Q: The target is a single-stranded DNA-binding protein, or possibly one domain of it: MITLKGTVSHLKVLKLSNSPLVYFQLDNQHCLIAKHSLNFLADVENGMQVIVGGQFNSRNQFVAAKYAVLGKTRIMIDMENFQQSHSIS

The starting binder is an antibody Fv: VH: EVQLVQSGAEVKKPGESLKISCKGSGYDLTRSLAGWVRQMPGKGLEWMGDIFPLKSLTTYSEKFKVQVTISADKSISTAYLQWSSLKASDTAMYYCARRLFSAFDPSNHGYEYWGQGTLVTVSS VL: DIVMTQTPLSLSVTPGQPASISCRSSQSLLDSDGDNLLHWYLQKPGQSPQLLIYKASNRASGVPDRFSGSGSGTDFTLKISRVEAEDVGVYYCSQSLETPKTFGQGTKVEIK

Modelled complex:
Amino acid sequence: MITLKGTVSHLKVLKLSNSPLVYFQLDNQHCLIAKHSLNFLADVENGMQVIVGGQFNSRNQFVAAKYAVLGKTRIMIDMENFQQSHSIS
Amino acid sequence: EVQLVQSGAEVKKPGESLKISCKGSGYDLTRSLAGWVRQMPGKGLEWMGDIFPLKSLTTYSEKFKVQVTISADKSISTAYLQWSSLKASDTAMYYCARRLFSAFDPSNHGYEYWGQGTLVTVSS
Amino acid sequence: DIVMTQTPLSLSVTPGQPASISCRSSQSLLDSDGDNLLHWYLQKPGQSPQLLIYKASNRASGVPDRFSGSGSGTDFTLKISRVEAEDVGVYYCSQSLETPKTFGQGTKVEIK
Repeated sequence: MITLKGTVSHLKVLKLSNSPLVYFQLDNQHCLIAKHSLNFLADVENGMQVIVGGQFNSRNQFVAAKYAVLGKTRIMIDMENFQQSHSIS
Repeated sequence: EVQLVQSGAEVKKPGESLKISCKGSGYDLTRSLAGWVRQMPGKGLEWMGDIFPLKSLTTYSEKFKVQVTISADKSISTAYLQWSSLKASDTAMYYCARRLFSAFDPSNHGYEYWGQGTLVTVSS
Repeated sequence: DIVMTQTPLSLSVTPGQPASISCRSSQSLLDSDGDNLLHWYLQKPGQSPQLLIYKASNRASGVPDRFSGSGSGTDFTLKISRVEAEDVGVYYCSQSLETPKTFGQGTKVEIK
């Protein structure tokens, strides 16, 4: 398993399904993620720095199986998602 | 405790519009899909579609794709099901349901929570 | 579309006796992680559906251990080891592997 680190850009859902196929760039590297991609979409936005674990496919796209958002804890990510979905009172 | 509370029963005439709602509470509903399921009188369950409210991503059953609109307002944890022009054949019970997905168990558990249902009656 | 076929469609059971419901899918329900994306719901009279079993064999929270699920691929079974009066209702299997999600026709369980 290879790891890559970089800044996310061009985040896009390519195929809607129960586990969506998601495209993004990590710096200049084309990446795909389908495994646990709903959580990826909840945790990750353009401009974030992430580390991904996975492998290249035959088309030189990086297929991610794991990810982590750099500089944020799970608590910080969960609090940000909560604030976006609920009015703070 | 997770609760899904749907808007009340509706009695409508053909051609009228309608928007019903499903408000969630009690858990981080940003990590969930909101689904709509139809049950015609005396019949089984039919999946209509899902929405991922955090990203406004909607998936429809082809059968319902042009007949209804699924939407959400994530700021108040509410999903919606909407018709622009009701037909008598739309008479049914409509359930909202939620599939949760968490960092601890991201696997697909189906619909873990269900609303109480909204009865829609469309008659002349 | 994945077709879900339940048998029997109706079942009349003496309290305390076992019950078994079969669900067959028109194609395999195994996902890439090896999970069977087959779920069982119970709709009691006048109530909303409730999740009983997820991923073929896992009981949902609060579901009594007299309910068990088994099977893989295309053939699945829900068993109730000893039917109680509160188990009356319509049981549905459902697949969540592919869009559209689909349900079986339902199996109505009644008490003799």

What is the site like?

A: It spans a helical stretch around Leu38 to Asp43, further helical residues from Arg74 to Ser85, and strand and loop residues including Val13, Leu16, Asn18 and His36. All structures and outcomes here are computed, not measured, with a model scoring each interface. Binder residues carry HC or LC for heavy or light chain, and numbering runs sequentially along each chain.

Q: What does HC Leu33Arg do?

A: It is expected to hurt badly. In the starting design, our incumbent, this CDR-H1 leucine rests against target Leu38. With arginine, the model cannot place the binder reliably. A long, charged side chain probably suits that hydrophobic contact poorly.

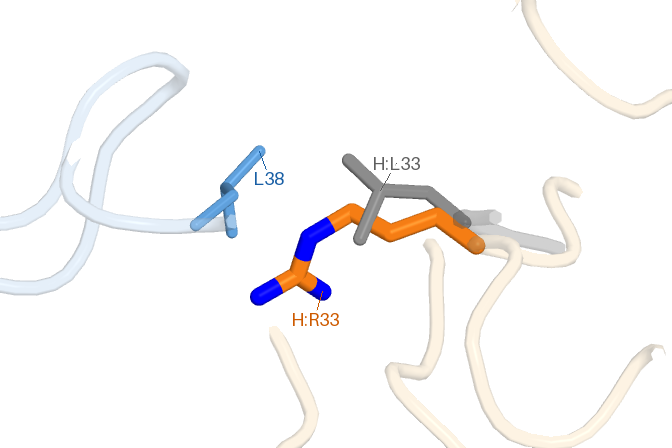
HC Leu33Arg beside target Leu38, overlaid on the earlier pose, with the old side chain gray, the new one orange and the target blue. Only one of the repeated predictions is pictured each time, with dashes for its possible hydrogen bonds; the discussion ignores those that don't recur across predictions.

Q: And HC Arg31Lys, in the same loop?

A: That variant is a poorer predicted binder. The arginine hydrogen-bonds to target Asn39 and forms salt bridges with Asp43 and Asp78, though it lies near the like-charged target Arg74. Lysine holds no stable contact, and the pose moves. Positive charge alone seems insufficient: arginine's broad guanidinium group can bridge partners in a way lysine's amine cannot.

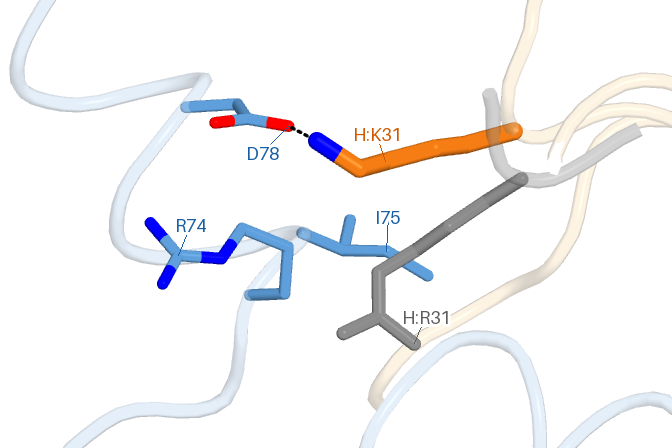
HC Arg31Lys with target Arg74, Ile75 and Asp78, the old binder overlaid on the new pose.

Q: What about HC Leu33Trp, Phe52His, Ser102His and Ala103Gln together?

A: The combination is far inferior by the score. In the incumbent, HC Leu33 and Phe52 cover target Leu38, with the phenylalanine also reaching Leu41. In CDR-H3, HC Ser102 grazes target Asn39 and HC Ala103 meets target Arg74. The variant has no dependable pose. Disrupted hydrophobic packing is plausible, but no single change can be blamed.

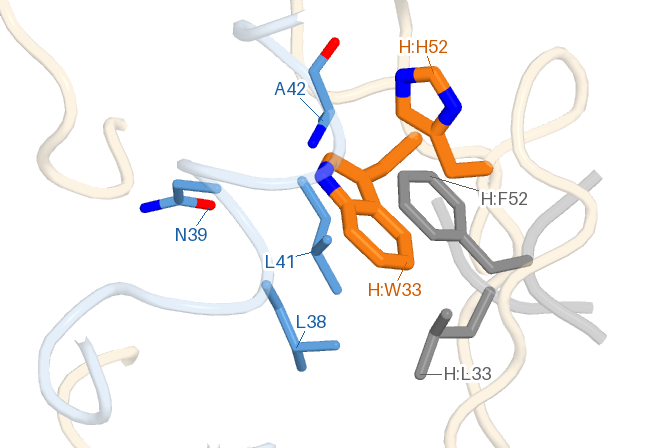
HC Phe52His and Leu33Trp with target Leu38, Asn39, Leu41 and Ala42.

Q: How does HC Phe101Glu with HC Asn108His fare?

A: This CDR-H3 pair is expected to hurt greatly. HC Phe101 lies against target Leu38 and Asn39, while HC Asn108 only brushes target Asn18. Afterwards the binder's placement is uncertain. Putting a carboxylate where a ring covers leucine may be costly, although the histidine could contribute too.

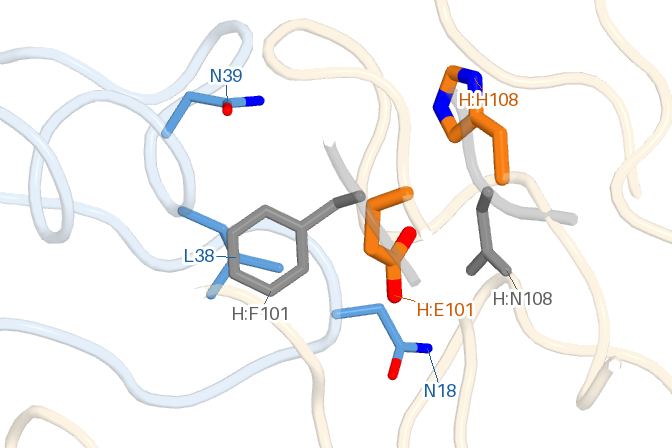
HC Phe101Glu and Asn108His overlaid on the earlier pose, with target Asn18, Leu38 and Asn39.

Q: What happens with HC Thr30Asn?

A: It is about level by the score, so the incumbent stays. This CDR-H1 position loses its packing against target Ser85 and the pose shifts. HC Arg31 trades its salt bridge with target Asp43 for a hydrogen bond to the Ala42 backbone, and HC Phe101 also gains contact with that alanine. The gains and losses may cancel.

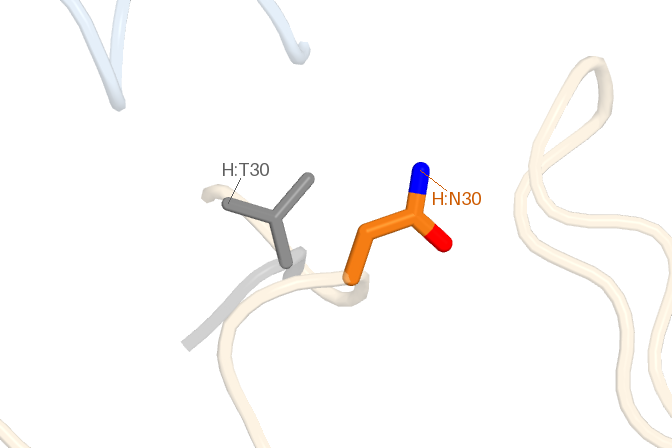
HC Thr30Asn, with the old binder overlaid on the new pose.

Q: And HC Leu33Tyr?

A: It makes a much poorer predicted binder. Where leucine fits against target Leu38, tyrosine leaves no convincing arrangement of the complex. Both tyrosine and arginine are larger and more polar than leucine, which suggests a snug, nonpolar space.

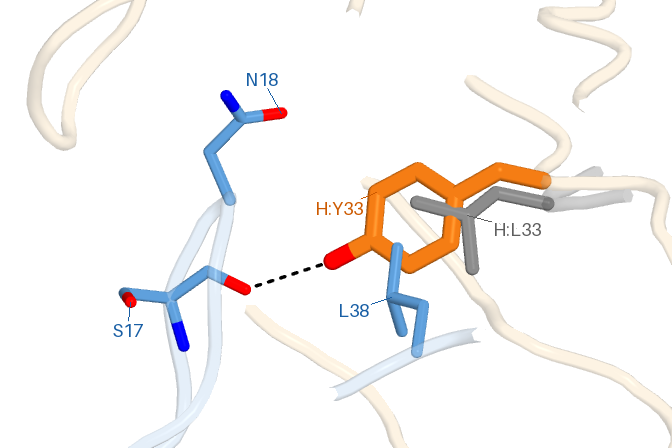
HC Leu33Tyr with target Ser17, Asn18 and Leu38.

Q: Suppose HC Arg31Phe and Leu57Phe come with LC Glu98Tyr and Lys101Tyr?

A: By the score, that variant is far inferior. Phenylalanine cannot reproduce the salt bridges of HC Arg31. HC Leu57, in CDR-H2, originally touches target Val13 and Leu16. In CDR-L3, LC Lys101 leans on target Asn18, which LC Glu98 scarcely reaches. With no trustworthy new pose, the contacts cannot separate these effects.

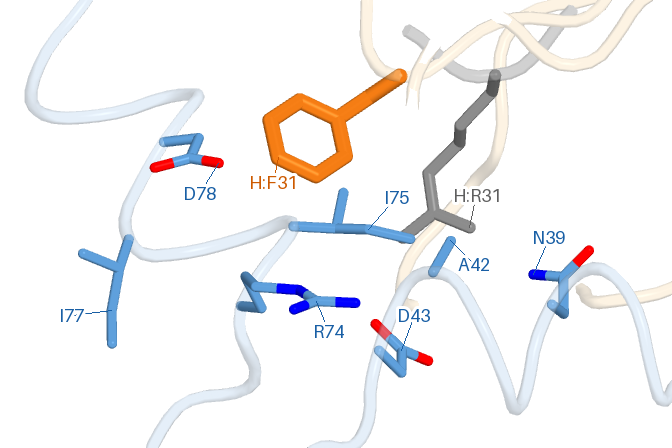
HC Arg31Phe with target residues including Asn39, Asp43, Arg74 and Asp78.

Q: What of HC Arg31Lys and Leu54Ala, plus LC Asp33Phe and Glu98Asp?

A: Together they are expected to hurt severely. Besides replacing the arginine, they shorten HC Leu54, which contacts target Ala42, and remove the CDR-L1 carboxylate that pairs with target Lys35. LC Glu98 has little contact to lose. No reliable complex emerges. The lysine is unfavorable alone, and the other changes appear to add to the damage.

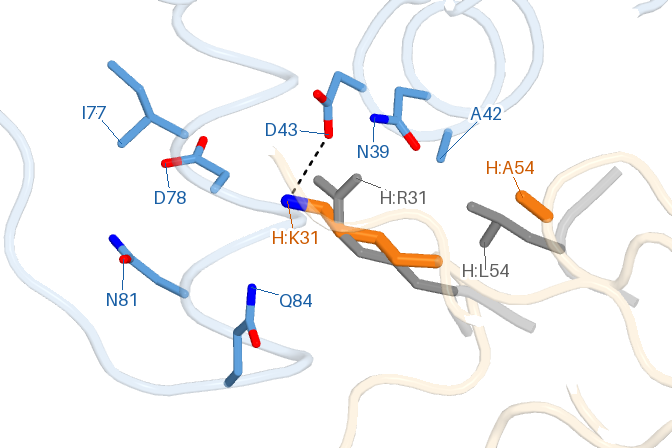
HC Arg31Lys and Leu54Ala with target residues including Asn39, Ala42, Asp43 and Asp78.

Q: How does HC Arg31Ile compare?

A: It is inferior by the score. Isoleucine settles against target Ile75 and Asp78 but offers no salt bridges. As the binder shifts, HC Leu54 reaches target Arg74 and HC Arg99 bonds to target Asn39, while HC Phe52 leaves target Leu38 and HC Ala103 leaves Arg74. The new contacts apparently cannot replace the polar network.

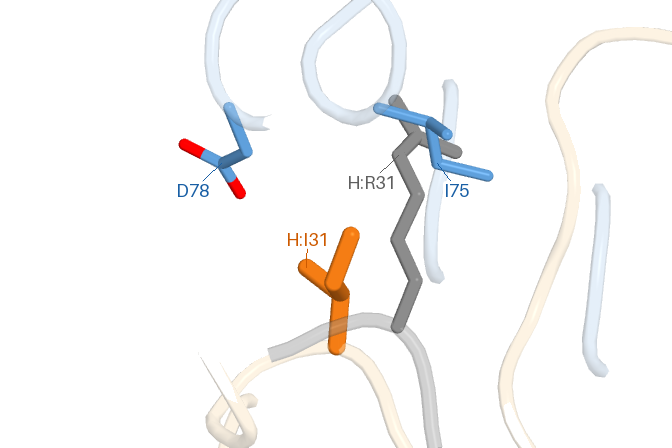
HC Arg31Ile with target Ile75 and Asp78, the old binder overlaid on the new pose.

Q: And HC Arg31Val with LC Leu97Phe?

A: This is a poorer predicted binder too. Valine lies against target Arg74 and Ile75, and the pose moves, again separating HC Phe52 from target Leu38. LC position 97 only skims target Asn18 with either side chain. Losing the arginine is the likelier cause, though this variant does not isolate it.

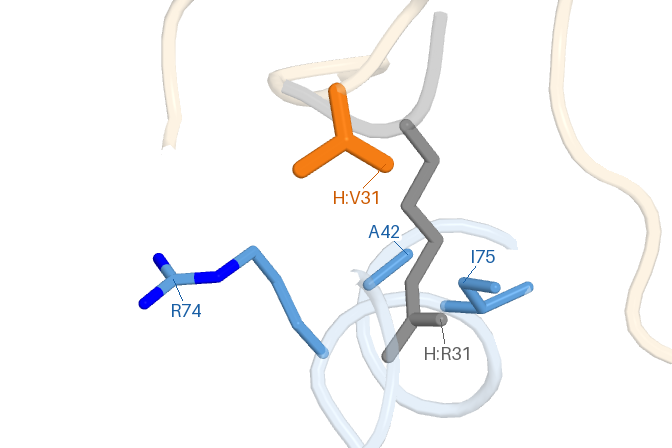
HC Arg31Val with target Ala42, Arg74 and Ile75, the old binder overlaid on the new pose.

Q: What comes of HC Thr59Tyr, Arg99Asn, Phe101Met and Ala103Trp?

A: A far poorer predicted binder results. In the incumbent, HC Arg99 hydrogen-bonds to the target Asn18 backbone and HC Phe101 covers target Leu38 and Asn39. Both are replaced, while large rings arrive at positions beside target Leu16 and Arg74. Lost contacts and crowding could both matter, but the new pose is too uncertain to tell.

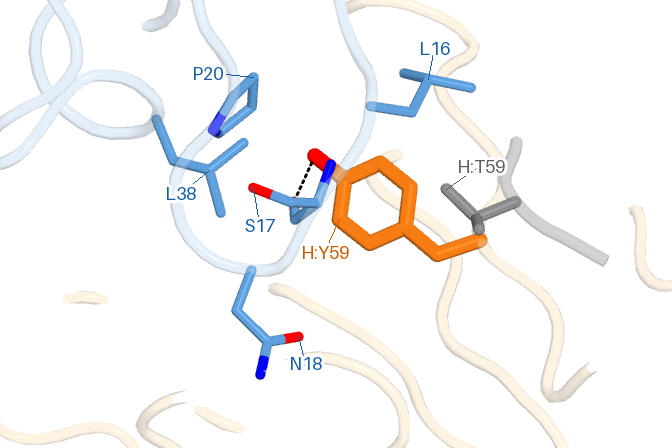
HC Thr59Tyr with target Leu16, Ser17, Asn18, Pro20 and Leu38.

Q: Take HC Thr59Asp, Phe101Tyr and Ser102Ala with LC Ser96Arg. What then?

A: The set is expected to hurt a great deal. HC Thr59 and Ser102 start with only glancing contacts, whereas the LC Ser96 backbone bonds to target Asn18. The model finds no secure placement for the variant. A hydroxyl added near target Leu38 or a bulky arginine near Asn18 might interfere, but neither is examined alone.

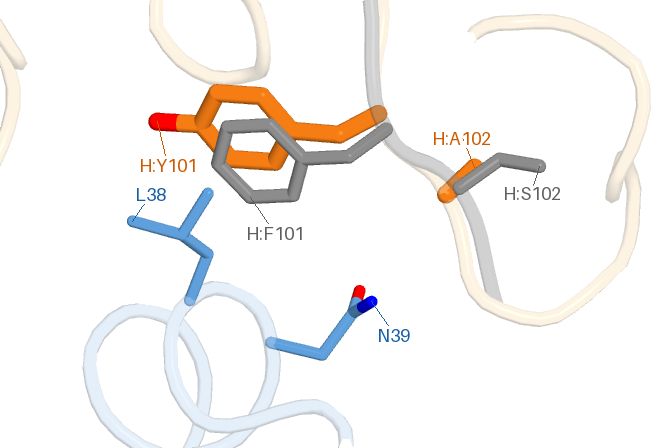
HC Phe101Tyr and Ser102Ala overlaid on the earlier pose, with target Leu38 and Asn39.

Q: What does LC Lys101Tyr do by itself?

A: It is superior by the score and becomes the incumbent. Lysine simply rests against target Asn18, whereas tyrosine hydrogen-bonds to its backbone, perhaps because the rigid ring positions a hydroxyl well. HC Arg99 gains a hydrogen bond to target Asn18, and framework HC Lys74 gains one to target Gln84. HC Phe52 leaves target Leu38 and takes over Leu16 from HC Leu57. The same tyrosine appears in an unfavorable combination earlier, so a group can mask a useful change.

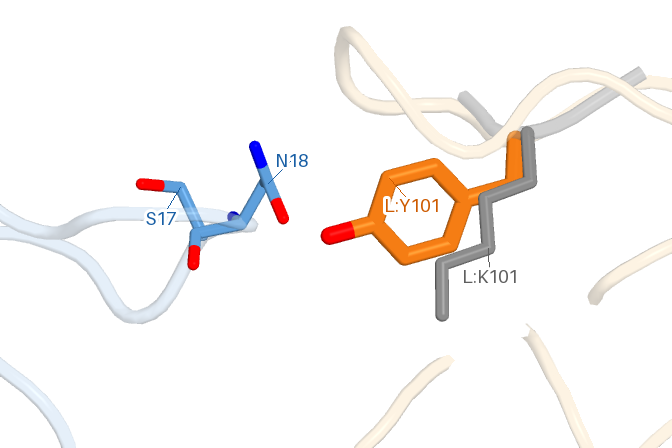
LC Lys101Tyr with target Ser17 and Asn18.

Q: On that background, what about HC Pro106Asp and LC Ser96Asp?

A: They are expected to help, and both are carried forward. In CDR-H3, proline only packs against target His36, while aspartate contacts and hydrogen-bonds to both His36 and Asn39. LC Ser96, by now hardly touching target Asn18, becomes an aspartate that bonds to it through backbone and side chain.

LC Tyr101 gains a further bond to that asparagine, although HC Asn108 loses its own and HC Lys74 loses its bond to target Gln84. Carboxylates seem to suit these hydrogen-bond donors, but the credit cannot be divided.

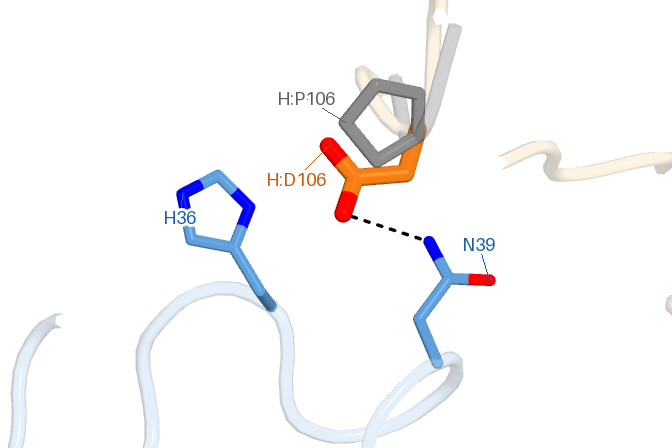
HC Pro106Asp with target His36 and Asn39.

Q: How about adding HC Leu29Asn, Leu54Phe and Leu57Pro, with LC Gly34Asp?

A: That gives a better predicted binder, the new incumbent. In CDR-H2, HC Phe54 keeps leucine's contacts with target Ala42 and Asn81 and extends to Gln84 and Ser85. HC Pro57 retains target Val13 but releases Leu16. HC Asn29 just brushes target Ser85, and LC position 34 makes no lasting contact either way.

Elsewhere, HC Lys55 gains a hydrogen bond to the target Val44 backbone, while HC Asp106 loses its bond to target Asn39. The ring's wider coverage is a plausible explanation, though no variant isolates it.

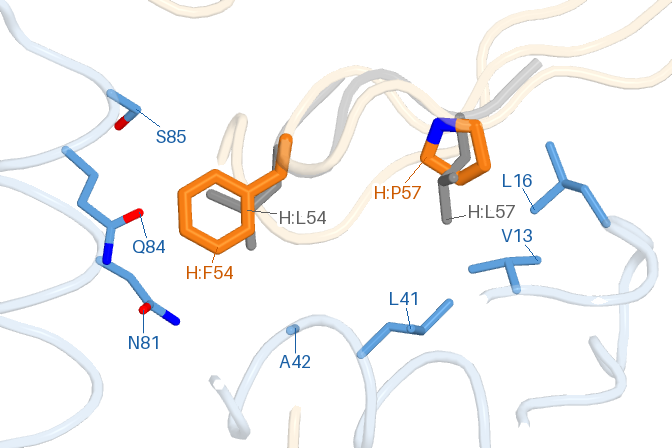
HC Leu54Phe and Leu57Pro with target residues including Val13, Leu16, Ala42, Asn81, Gln84 and Ser85.

Q: And HC Leu33Val with HC Phe101Ile?

A: The pair is far inferior by the score and is not kept. HC Leu33 now touches target Leu16 and Leu38, but valine reaches only Leu38. Isoleucine preserves the ring's contacts with target Leu38 and Asn39 and adds Ala42. Despite some gains elsewhere, HC Arg31 loses its bond to target Asn39, and HC Phe54 parts from target Ala42 and Gln84. Smaller, beta-branched side chains may fit less well, though the contacts only partly explain so large a drop.

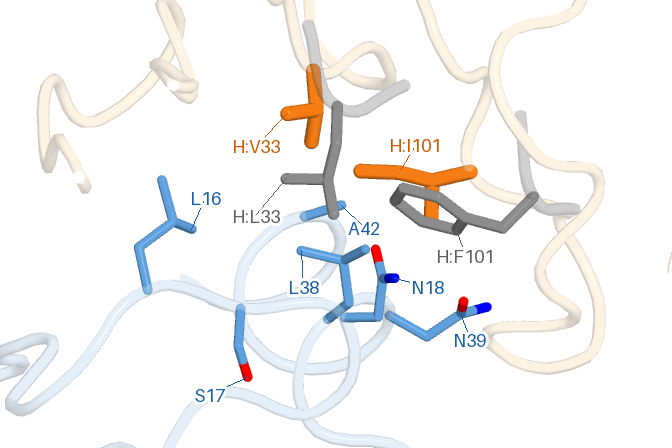
HC Phe101Ile and Leu33Val with target residues including Leu16, Leu38, Asn39 and Ala42.

Q: Which design is best overall?

A: The incumbent carrying HC Leu29Asn, Leu54Phe, Leu57Pro and Pro106Asp, with LC Gly34Asp, Ser96Asp and Lys101Tyr. It is a far better predicted binder than the start, with a confidently modelled interface. Its sequence is: VH: EVQLVQSGAEVKKPGESLKISCKGSGYDNTRSLAGWVRQMPGKGLEWMGDIFPFKSPTTYSEKFKVQVTISADKSISTAYLQWSSLKASDTAMYYCARRLFSAFDDSNHGYEYWGQGTLVTVSS VL: DIVMTQTPLSLSVTPGQPASISCRSSQSLLDSDDDNLLHWYLQKPGQSPQLLIYKASNRASGVPDRFSGSGSGTDFTLKISRVEAEDVGVYYCSQDLETPYTFGQGTKVEIK

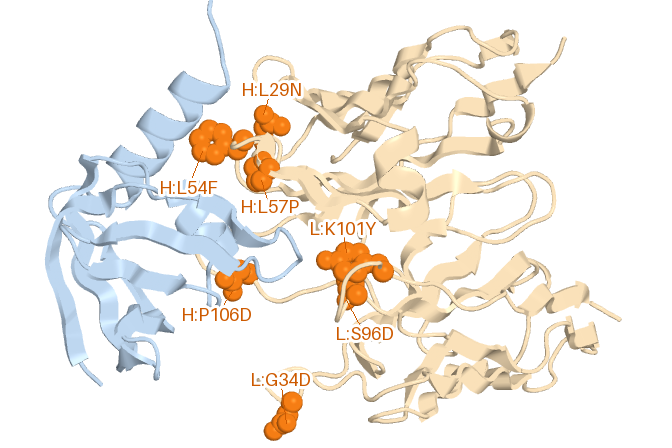
The whole final complex, target pale blue and binder pale orange, with side chains that differ from the start as orange spheres.

Q: So what does this target want from a binder?

A: The predictions favor a hydrophobic center, with HC Leu33, Phe52 and Phe101 covering target Leu16, Leu38 and Leu41. Beside it, they favor arginine at HC 31 to engage target Asn39, Asp43 and Asp78.

Around that center, they favor hydrogen-bonding partners: HC Arg99, LC Asp96 and LC Tyr101 for target Asn18, HC Asp106 for target His36, and HC Lys55 for the target backbone at Leu41 and Val44. An aromatic ring at HC 54 extends the packing toward target Gln84 and Ser85. Of the retained changes, only LC Lys101Tyr is shown to be favorable on its own.

They disfavor replacing HC Arg31, even with lysine, putting large polar residues at HC 33, and shrinking HC 33 and 101 together. Every variant that alters HC Phe101 is also expected to hurt badly, though always in company with other changes.